# Computed single-site and paired substitutions in a minibinder against an antibiotic biosynthesis monooxygenase

The target is an antibiotic biosynthesis monooxygenase from Caldilineaceae.

Target sequence: MTDRIRMVAEFTVKPENLAAFKRLVGQIVDLVARNEPDALSYEWFFNDDESICTILEVYKDVPAVNAHMANVGPTLYEIMDVAPMTLLHVCGAVPDEMKPTIASMGGTVHTPFAGITREFVAA

Starting binder sequence: GLSPEQKAERDARQKEILAQLFPHHTEFFEVPKAADRQYGIGTPEAKAVRNAIWAELQPKIEELQRQFAAL

Computed backbone of the complex, before any changes:
Amino acid sequence: MTDRIRMVAEFTVKPENLAAFKRLVGQIVDLVARNEPDALSYEWFFNDDESICTILEVYKDVPAVNAHMANVGPTLYEIMDVAPMTLLHVCGAVPDEMKPTIASMGGTVHTPFAGITREFVAA
Amino acid sequence: GLSPEQKAERDARQKEILAQLFPHHTEFFEVPKAADRQYGIGTPEAKAVRNAIWAELQPKIEELQRQFAAL
């Protein structure tokens, strides 16, 4: 799908904040699961010592990204209070109107170059 | 389904709504970020600034999202 917007973000987590971070991530995942049918993938991954958490996100289109920001903006900011977001890559055909918002979050825009995407049905 | 003319009109209306919405998303992050730089992350002063701007922006964002969903 050429309309898809994909994101990679990275959070740096100090040991003293890890429990709060995990709780907030549980809350944000629940908000997305309940309210965002067009968030096609929203998955958080830790490195071995849980000092870095990476999120991989796939949205159906730009409207799905807007719905995400409206749904979880405050919770995301609570996460950033306890774990700085040290990387944000927004990948896709991003409209010019969206670019200042991405920059305000410290992110960069990456345009499509090459690849394949296969559709599958979850069991 | 929509005719080509109807799709173009919906797309134009969607673009108008998004153009109003994205400045609010930008303020949603920029105003708290500036407050964090000025007062320090997690301080009562920085939180007061972000809570005030979010209270202003949330209903505008919600209304624009409702308008978008109606298309």

Structures and binding changes alike are the output of a computational model; none has been measured.

## 1. Leu21 to Met

The first variant replaces Leu21, on the binder's first helix, with Met. It is predicted to bind far better than the starting design and becomes the current lead. Both side chains rest against the target's Asn66, so the direct contact hardly explains the size of the gain. Methionine is longer and more flexible, which may let it settle more easily there. Nearby, the binder's Phe28 now also reaches the target's Tyr77.

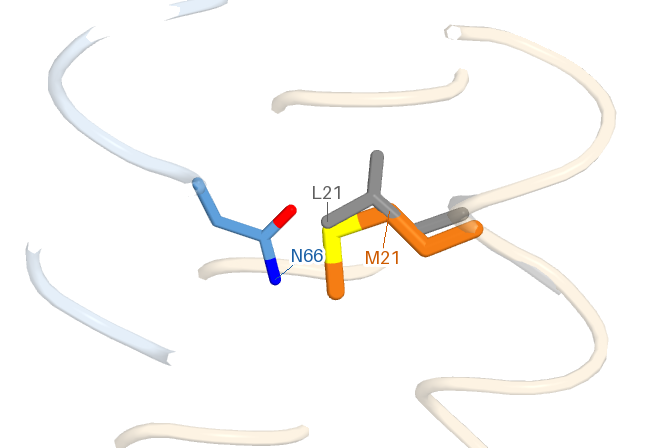
Leu21 to Met beside the target's Asn66, with the old side chain in gray, the new one in orange and the target in blue. Each close-up shows one of several predicted models, with close polar atoms joined by dashes; the text follows the consensus of the predictions, so the two can differ.

## 2. Asn51 to His

Asn51 lies on the binder's second helix, and this variant puts His in its place. The substitution is predicted to be severely damaging, so the Met21 design remains the current lead. Neither Asn51 nor His51 has a steady contact with the target. Some contacts shift elsewhere, including the loss of Phe28 against the target's Tyr77, but they do not clearly account for so large a drop. The cause is left open.

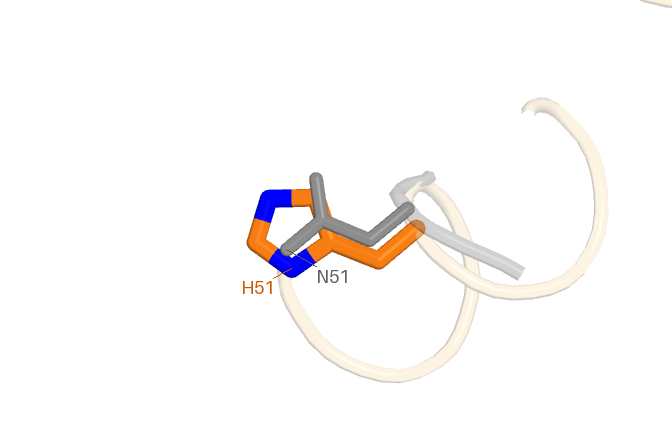
Asn51 to His on the binder, with no target residue close enough to be drawn.

## 3. Arg50 to Lys

Next, Arg50 on the second helix becomes Lys. Despite the shared positive charge, the variant is expected to be a much weaker binder, and the lead does not change. Arg50 lies against the target's Tyr77 and forms a salt bridge with its Asp81; Lys50 is modelled doing both. The listed contacts therefore do not explain the loss. One possibility is that arginine's broader, flat charged group suits a site offering both an aromatic ring and an acid.

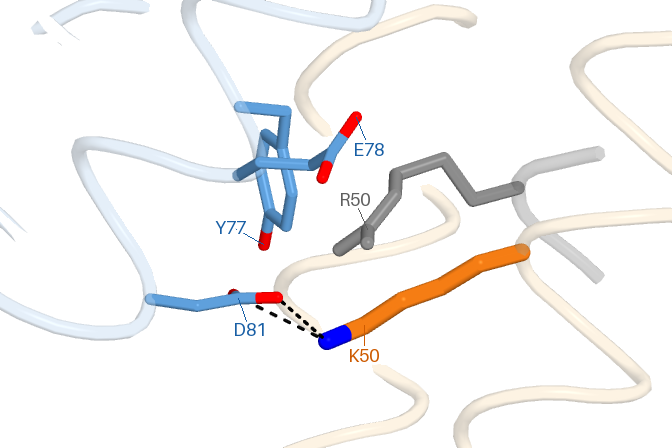
Arg50 to Lys near the target's Tyr77, Glu78 and Asp81.

## 4. Lys47 to Arg

Lys47, also on the second helix, is exchanged for Arg. The substitution is predicted to be tolerated, with binding about level with the current lead, which is kept. Lys47 only grazes the target's Asp81, whereas Arg47 forms salt bridges with both Glu78 and Asp81. These added charge pairs bring no predicted benefit, perhaps because the positive charge already present serves this acidic patch well enough.

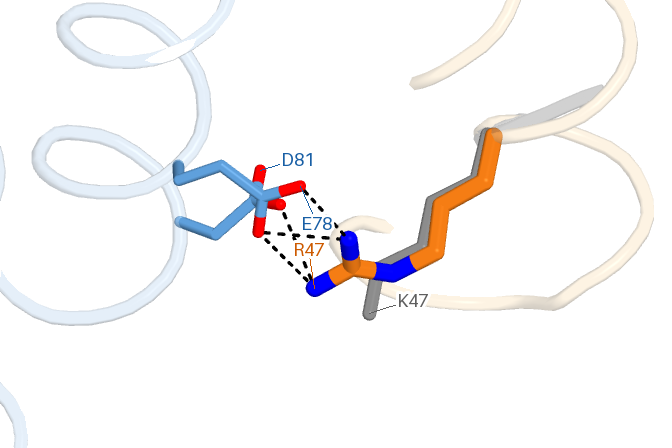
Lys47 to Arg near the target's Glu78 and Asp81.

## 5. Phe28 to Tyr and Phe29 to Leu

This variant changes two neighbours on the first helix: Phe28 to Tyr and Phe29 to Leu. Together they are predicted to leave binding essentially unchanged, and the lead stands. Tyr28 keeps its contact with the target's Gly73 and Tyr77 and adds a backbone hydrogen bond to Tyr77, but gives up Pro74. Leu29 still meets Thr101, Ser104 and Met105, yet loses Leu76 and Tyr77, as expected of a smaller side chain. Gains and losses may offset each other; the separate effects are unknown.

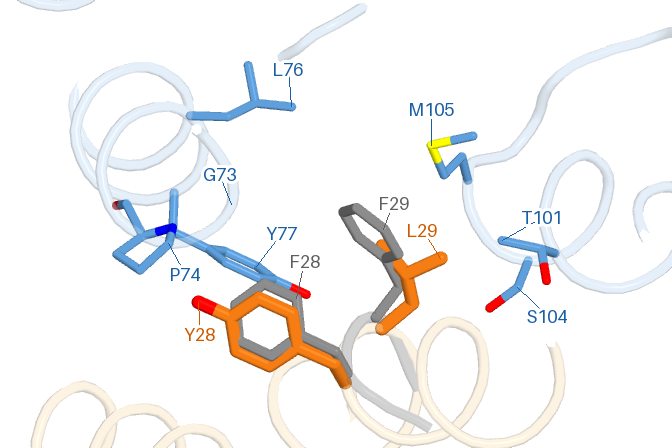
Phe28 to Tyr and Phe29 to Leu among the target's Gly73, Pro74, Leu76, Tyr77, Thr101, Ser104 and Met105.

## 6. Glu30 to Asn and Lys33 to Phe

Two more first-helix positions change together, Glu30 to Asn and Lys33 to Phe. The pair is predicted to be strongly damaging, and the current lead is retained. Glu30 rests on the target's Ser104, a contact that Asn30 nearly loses. The Lys33 side chain hydrogen-bonds to the backbone of Ser104; Phe33 instead spreads over Tyr77, Met80 and Ser104. More greasy contact does not rescue the design, possibly because that polar link goes unreplaced. The two effects cannot be separated.

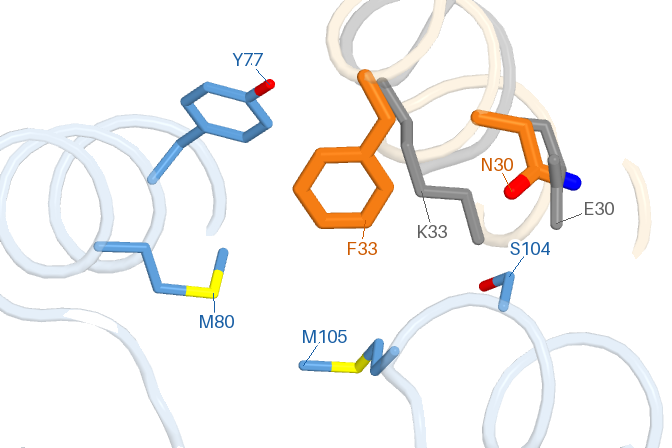
Glu30 to Asn and Lys33 to Phe near the target's Tyr77, Met80, Ser104 and Met105.

## 7. Thr26 to His

Here Thr26, midway along the first helix, is replaced by His. Binding is predicted to be much worse than that of the lead, which carries forward unaltered. The Thr26 side chain hydrogen-bonds to the target's Thr101, at both its backbone and its side chain. His26 lies against Pro100, hydrogen-bonds to Ser104 and reaches Thr101 only through its own backbone. A bulkier ring may simply be unable to reproduce threonine's compact polar fit.

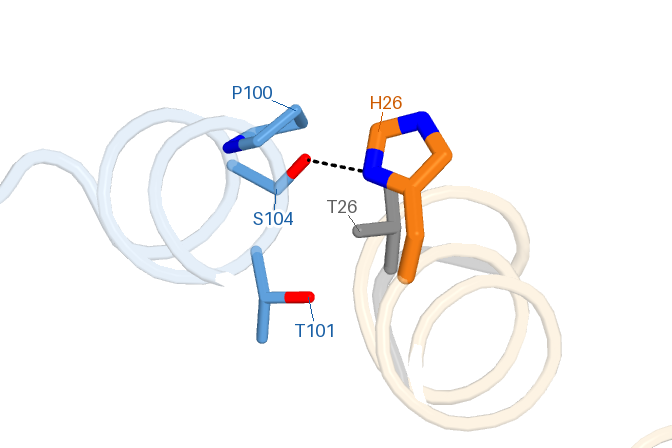
Thr26 to His near the target's Pro100, Thr101 and Ser104.

## 8. Thr26 to Phe

The same position is now given Phe. This variant is also expected to be a weaker binder than the current lead, by a plain margin, and is not adopted. Phe26 rests on the target's Pro100 and keeps a backbone hydrogen bond to Thr101, but its side chain has no polar group with which to replace threonine's bonds to that residue. The binder's Lys15 also loses its salt bridge with the target's Glu97, which may contribute.

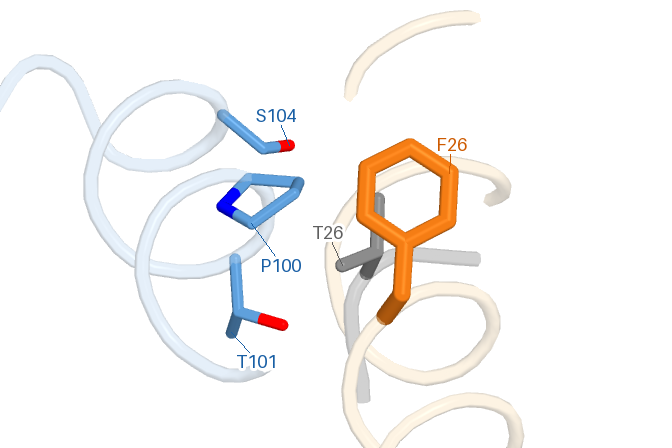
Thr26 to Phe near the target's Pro100, Thr101 and Ser104.

## 9. Ala19 to Ile and Gln65 to Lys

One substitution falls on each helix: Ala19 to Ile on the first, Gln65 to Lys on the second. The combination is predicted to be damaging, though not drastically, and the lead remains in place. Ile19 gains a fuller contact with the target's Glu97, a charged residue that offers a greasy side chain little. Gln65 hydrogen-bonds to the backbone of Asn66, whereas Lys65 merely brushes Ala70. That lost bond is a plausible cause, but neither substitution is tested alone.

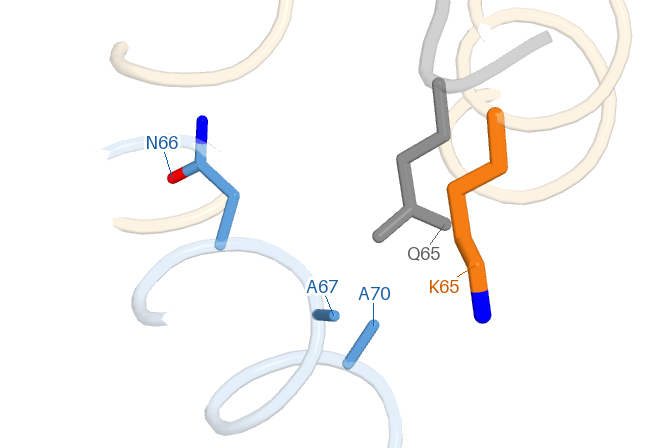
Gln65 to Lys near the target's Asn66, Ala67 and Ala70.

## 10. Met21 to Leu and Asn51 to His

This variant returns Met21 to Leu and, on the second helix, changes Asn51 to His. It is predicted to bind far worse than the current lead, which is unchanged. Leu21 still touches the target's Asn66, and His51 still has no steady partner. The result agrees with the earlier variants, in which Met21 is favoured over Leu and His51 is costly by itself. How much each contributes here cannot be told, and the contacts again offer no clear reason.

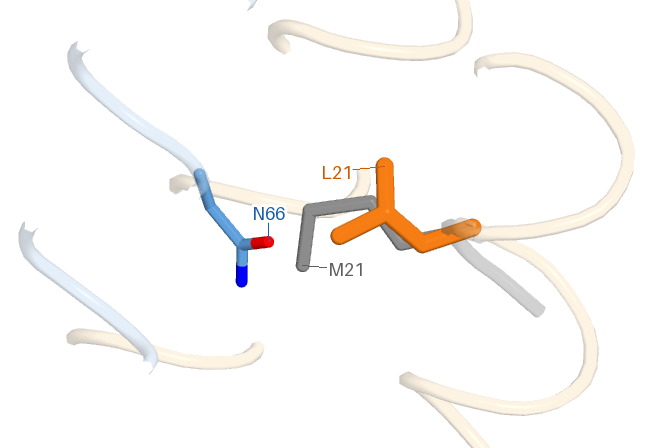
Met21 to Leu beside the target's Asn66.

## 11. Thr26 to Asp

Thr26 is varied a third time, now to Asp. The change is predicted to be highly damaging, leaving the lead as it was. Asp26 makes only marginal contact with the target's Pro100, Thr101 and Ser104, and both threonine hydrogen bonds to Thr101 disappear. Asp is similar in size to Thr but carries a negative charge. Across His, Phe and Asp, the shared feature is the loss of threonine's side-chain bonds to Thr101, which may be what matters.

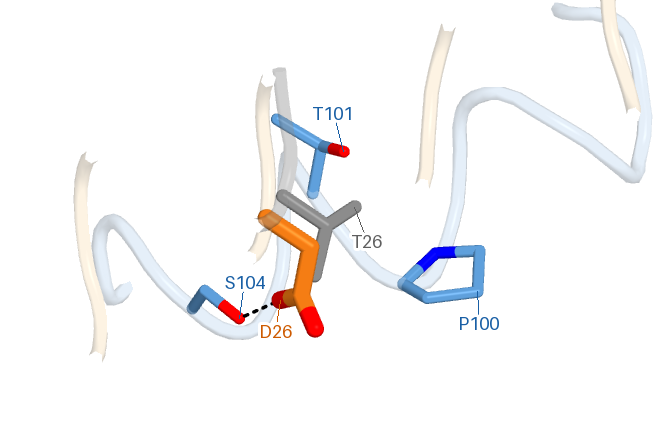
Thr26 to Asp near the target's Pro100, Thr101 and Ser104.

## 12. Pro32 to Gly

Pro32, further along the first helix, is replaced by Gly. The substitution is predicted to be advantageous, by a plain margin, and the variant becomes the current lead. Pro32 lies against the target's Tyr77. Gly32 has no side chain to do so, but its backbone hydrogen-bonds to the same tyrosine. A small, flexible residue may let the two chains approach more closely here. The binder's Phe29 also shifts, gaining Met69 and Met80 while losing Leu76.

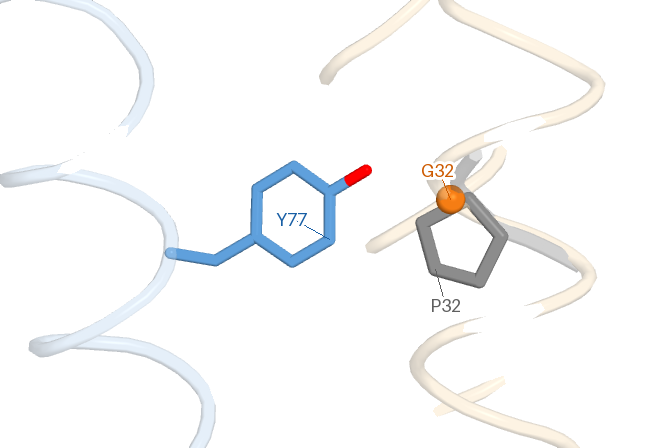
Pro32 to Gly beside the target's Tyr77.

## 13. Lys15 to Arg

Near the start of the first helix, Lys15 becomes Arg. The variant is predicted to bind about as well as the current lead, so the Gly32 design is kept. Lys15 forms a salt bridge with the target's Glu97; Arg15 keeps the positive charge but is modelled only skimming that residue. Meanwhile, the binder's Leu18 gains contact with Pro63 and Asn66, and Ala19 with Glu97. These gains may compensate, suggesting that the salt bridge is not essential.

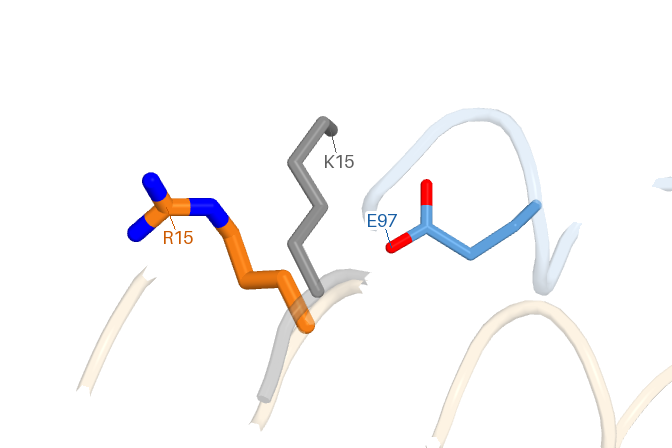
Lys15 to Arg beside the target's Glu97.

## 14. Arg50 to Leu

Arg50 is revisited, this time with Leu. The outcome is a large predicted loss of binding, and the lead is not replaced. Leu50 still rests on the target's Tyr77 but cannot form the salt bridge with Asp81. An uncharged side chain beside an acid is a reasonable explanation. It is not the whole story at this position, since Lys50 keeps the charge pair and is also predicted to bind much worse.

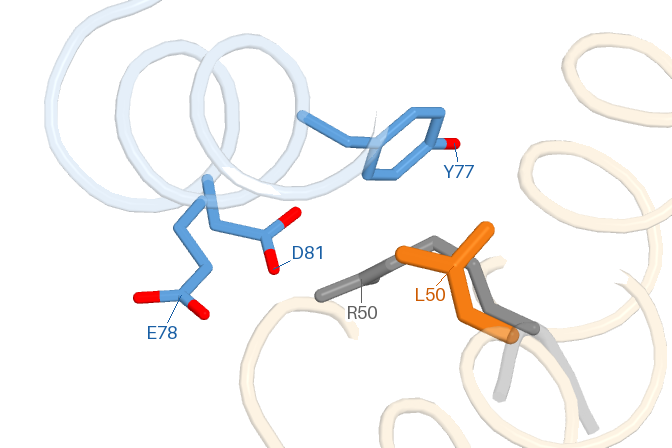
Arg50 to Leu near the target's Tyr77, Glu78 and Asp81.

## 15. Trp54 to Tyr

Trp54, one helical turn beyond Arg50, is changed to Tyr. The variant is expected to be a far weaker binder, and the current lead holds. Trp54 covers the target's Ala70 and Pro74. Tyr54 keeps Pro74 but trades its contact with Ala70 for a hydrogen bond to that residue's backbone. The smaller ring probably buries less greasy surface, and the new polar bond does not make up for it in the prediction.

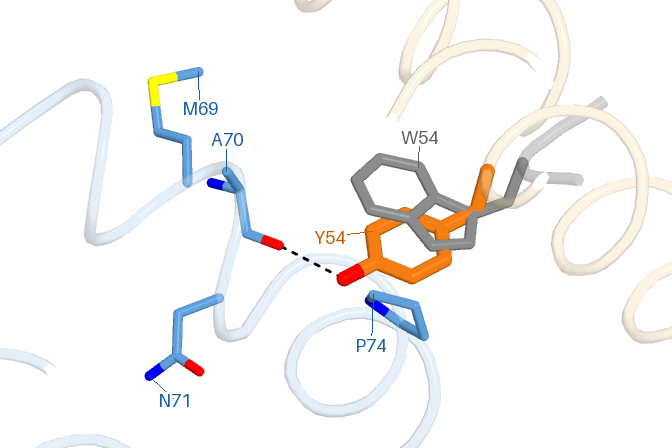
Trp54 to Tyr near the target's Met69, Ala70, Asn71 and Pro74.

## 16. Lys47 to Tyr

Position 47 is tested again, with Tyr in place of Lys. This variant is predicted to bind worse than the lead, which is kept. Tyr47 comes only marginally near the target's Glu78 and Asp81, much as Lys47 does with Asp81. What goes missing is the positive charge facing two acids, which fits with Arg47 being tolerated. The binder's His25 also loses its hydrogen bond to Asn66.

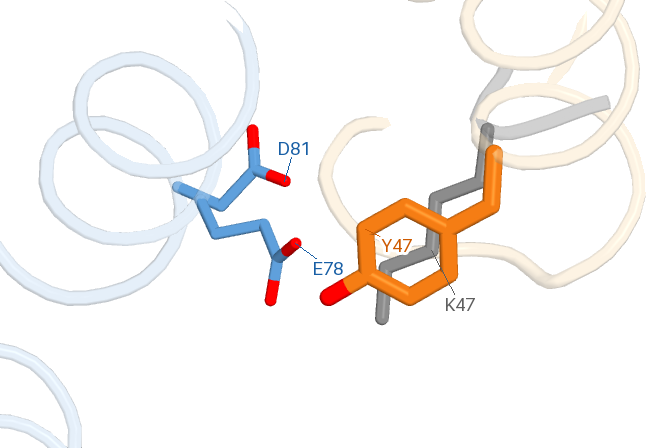
Lys47 to Tyr near the target's Glu78 and Asp81.

## 17. His25 to Phe and Ile41 to Thr

The last variant combines His25 to Phe, on the first helix, with Ile41 to Thr, in the loop between the helices. The pair is predicted to be advantageous, by a plain margin, and becomes the current lead. His25 hydrogen-bonds to the target's Asn66 and touches Met69 and Ala70; Phe25 lies against all three. A fully nonpolar ring may suit Met69 and Ala70 better. Thr41 keeps Ile41's contact with Asp81. Lys15 loses its salt bridge with Glu97, yet the prediction still improves. The credit cannot be divided between the two substitutions.

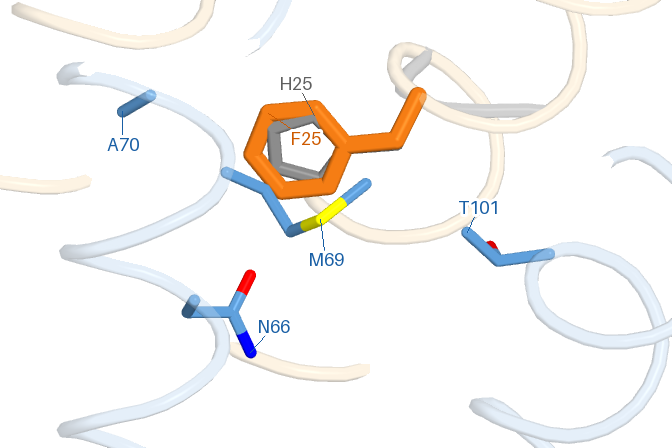
His25 to Phe near the target's Asn66, Met69, Ala70 and Thr101.

## The overall best design

The best design overall is this last variant, carrying Met21, Phe25, Gly32 and Thr41. It is predicted to bind far better than the starting design.

Final binder sequence: GLSPEQKAERDARQKEILAQMFPHFTEFFEVGKAADRQYGTGTPEAKAVRNAIWAELQPKIEELQRQFAAL

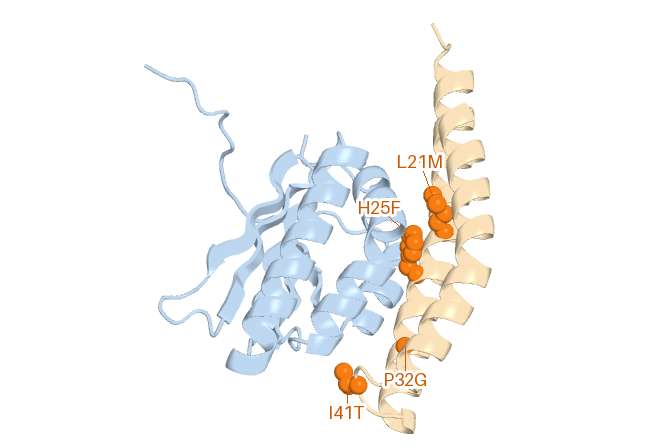
The whole final complex, with the target in pale blue, the binder in pale orange and the side chains that differ from the start as orange spheres.

## What this target wants from a binder

The predictions favor a first helix that lays nonpolar side chains along the target's helices. Met is preferred to Leu at position 21, against Asn66. Phe at 25, beside Met69 and Ala70, appears in the best design, though it was tested only together with Thr41. Phe28 and Phe29 cover the area around Tyr77 and Met105, but a joint change to Tyr and Leu is tolerated, so strict identity seems unnecessary there.

Polar positions are more exacting. Thr26 should stay: His, Phe and Asp all lose its side-chain bonds to Thr101 and are predicted to bind worse. Gly at 32 is favored over Pro beside Tyr77. Keeping Glu30 and Lys33 near Ser104 looks prudent, although they were changed only as a pair.

On the second helix, Arg50 is favored at Tyr77 and Asp81, where neither Lys nor Leu is an adequate substitute. Trp54 is favored over Tyr against Ala70 and Pro74. Position 47 wants a positive charge near Glu78 and Asp81, with Lys and Arg about equal.

The predictions advise against His at 51, even though no contact explains why, and offer doubtful evidence against joint changes at 19 and 65. They also caution against judging a substitution by its contacts alone: added salt bridges at 47 bring no gain, and preserved contacts at 50 do not prevent a large loss.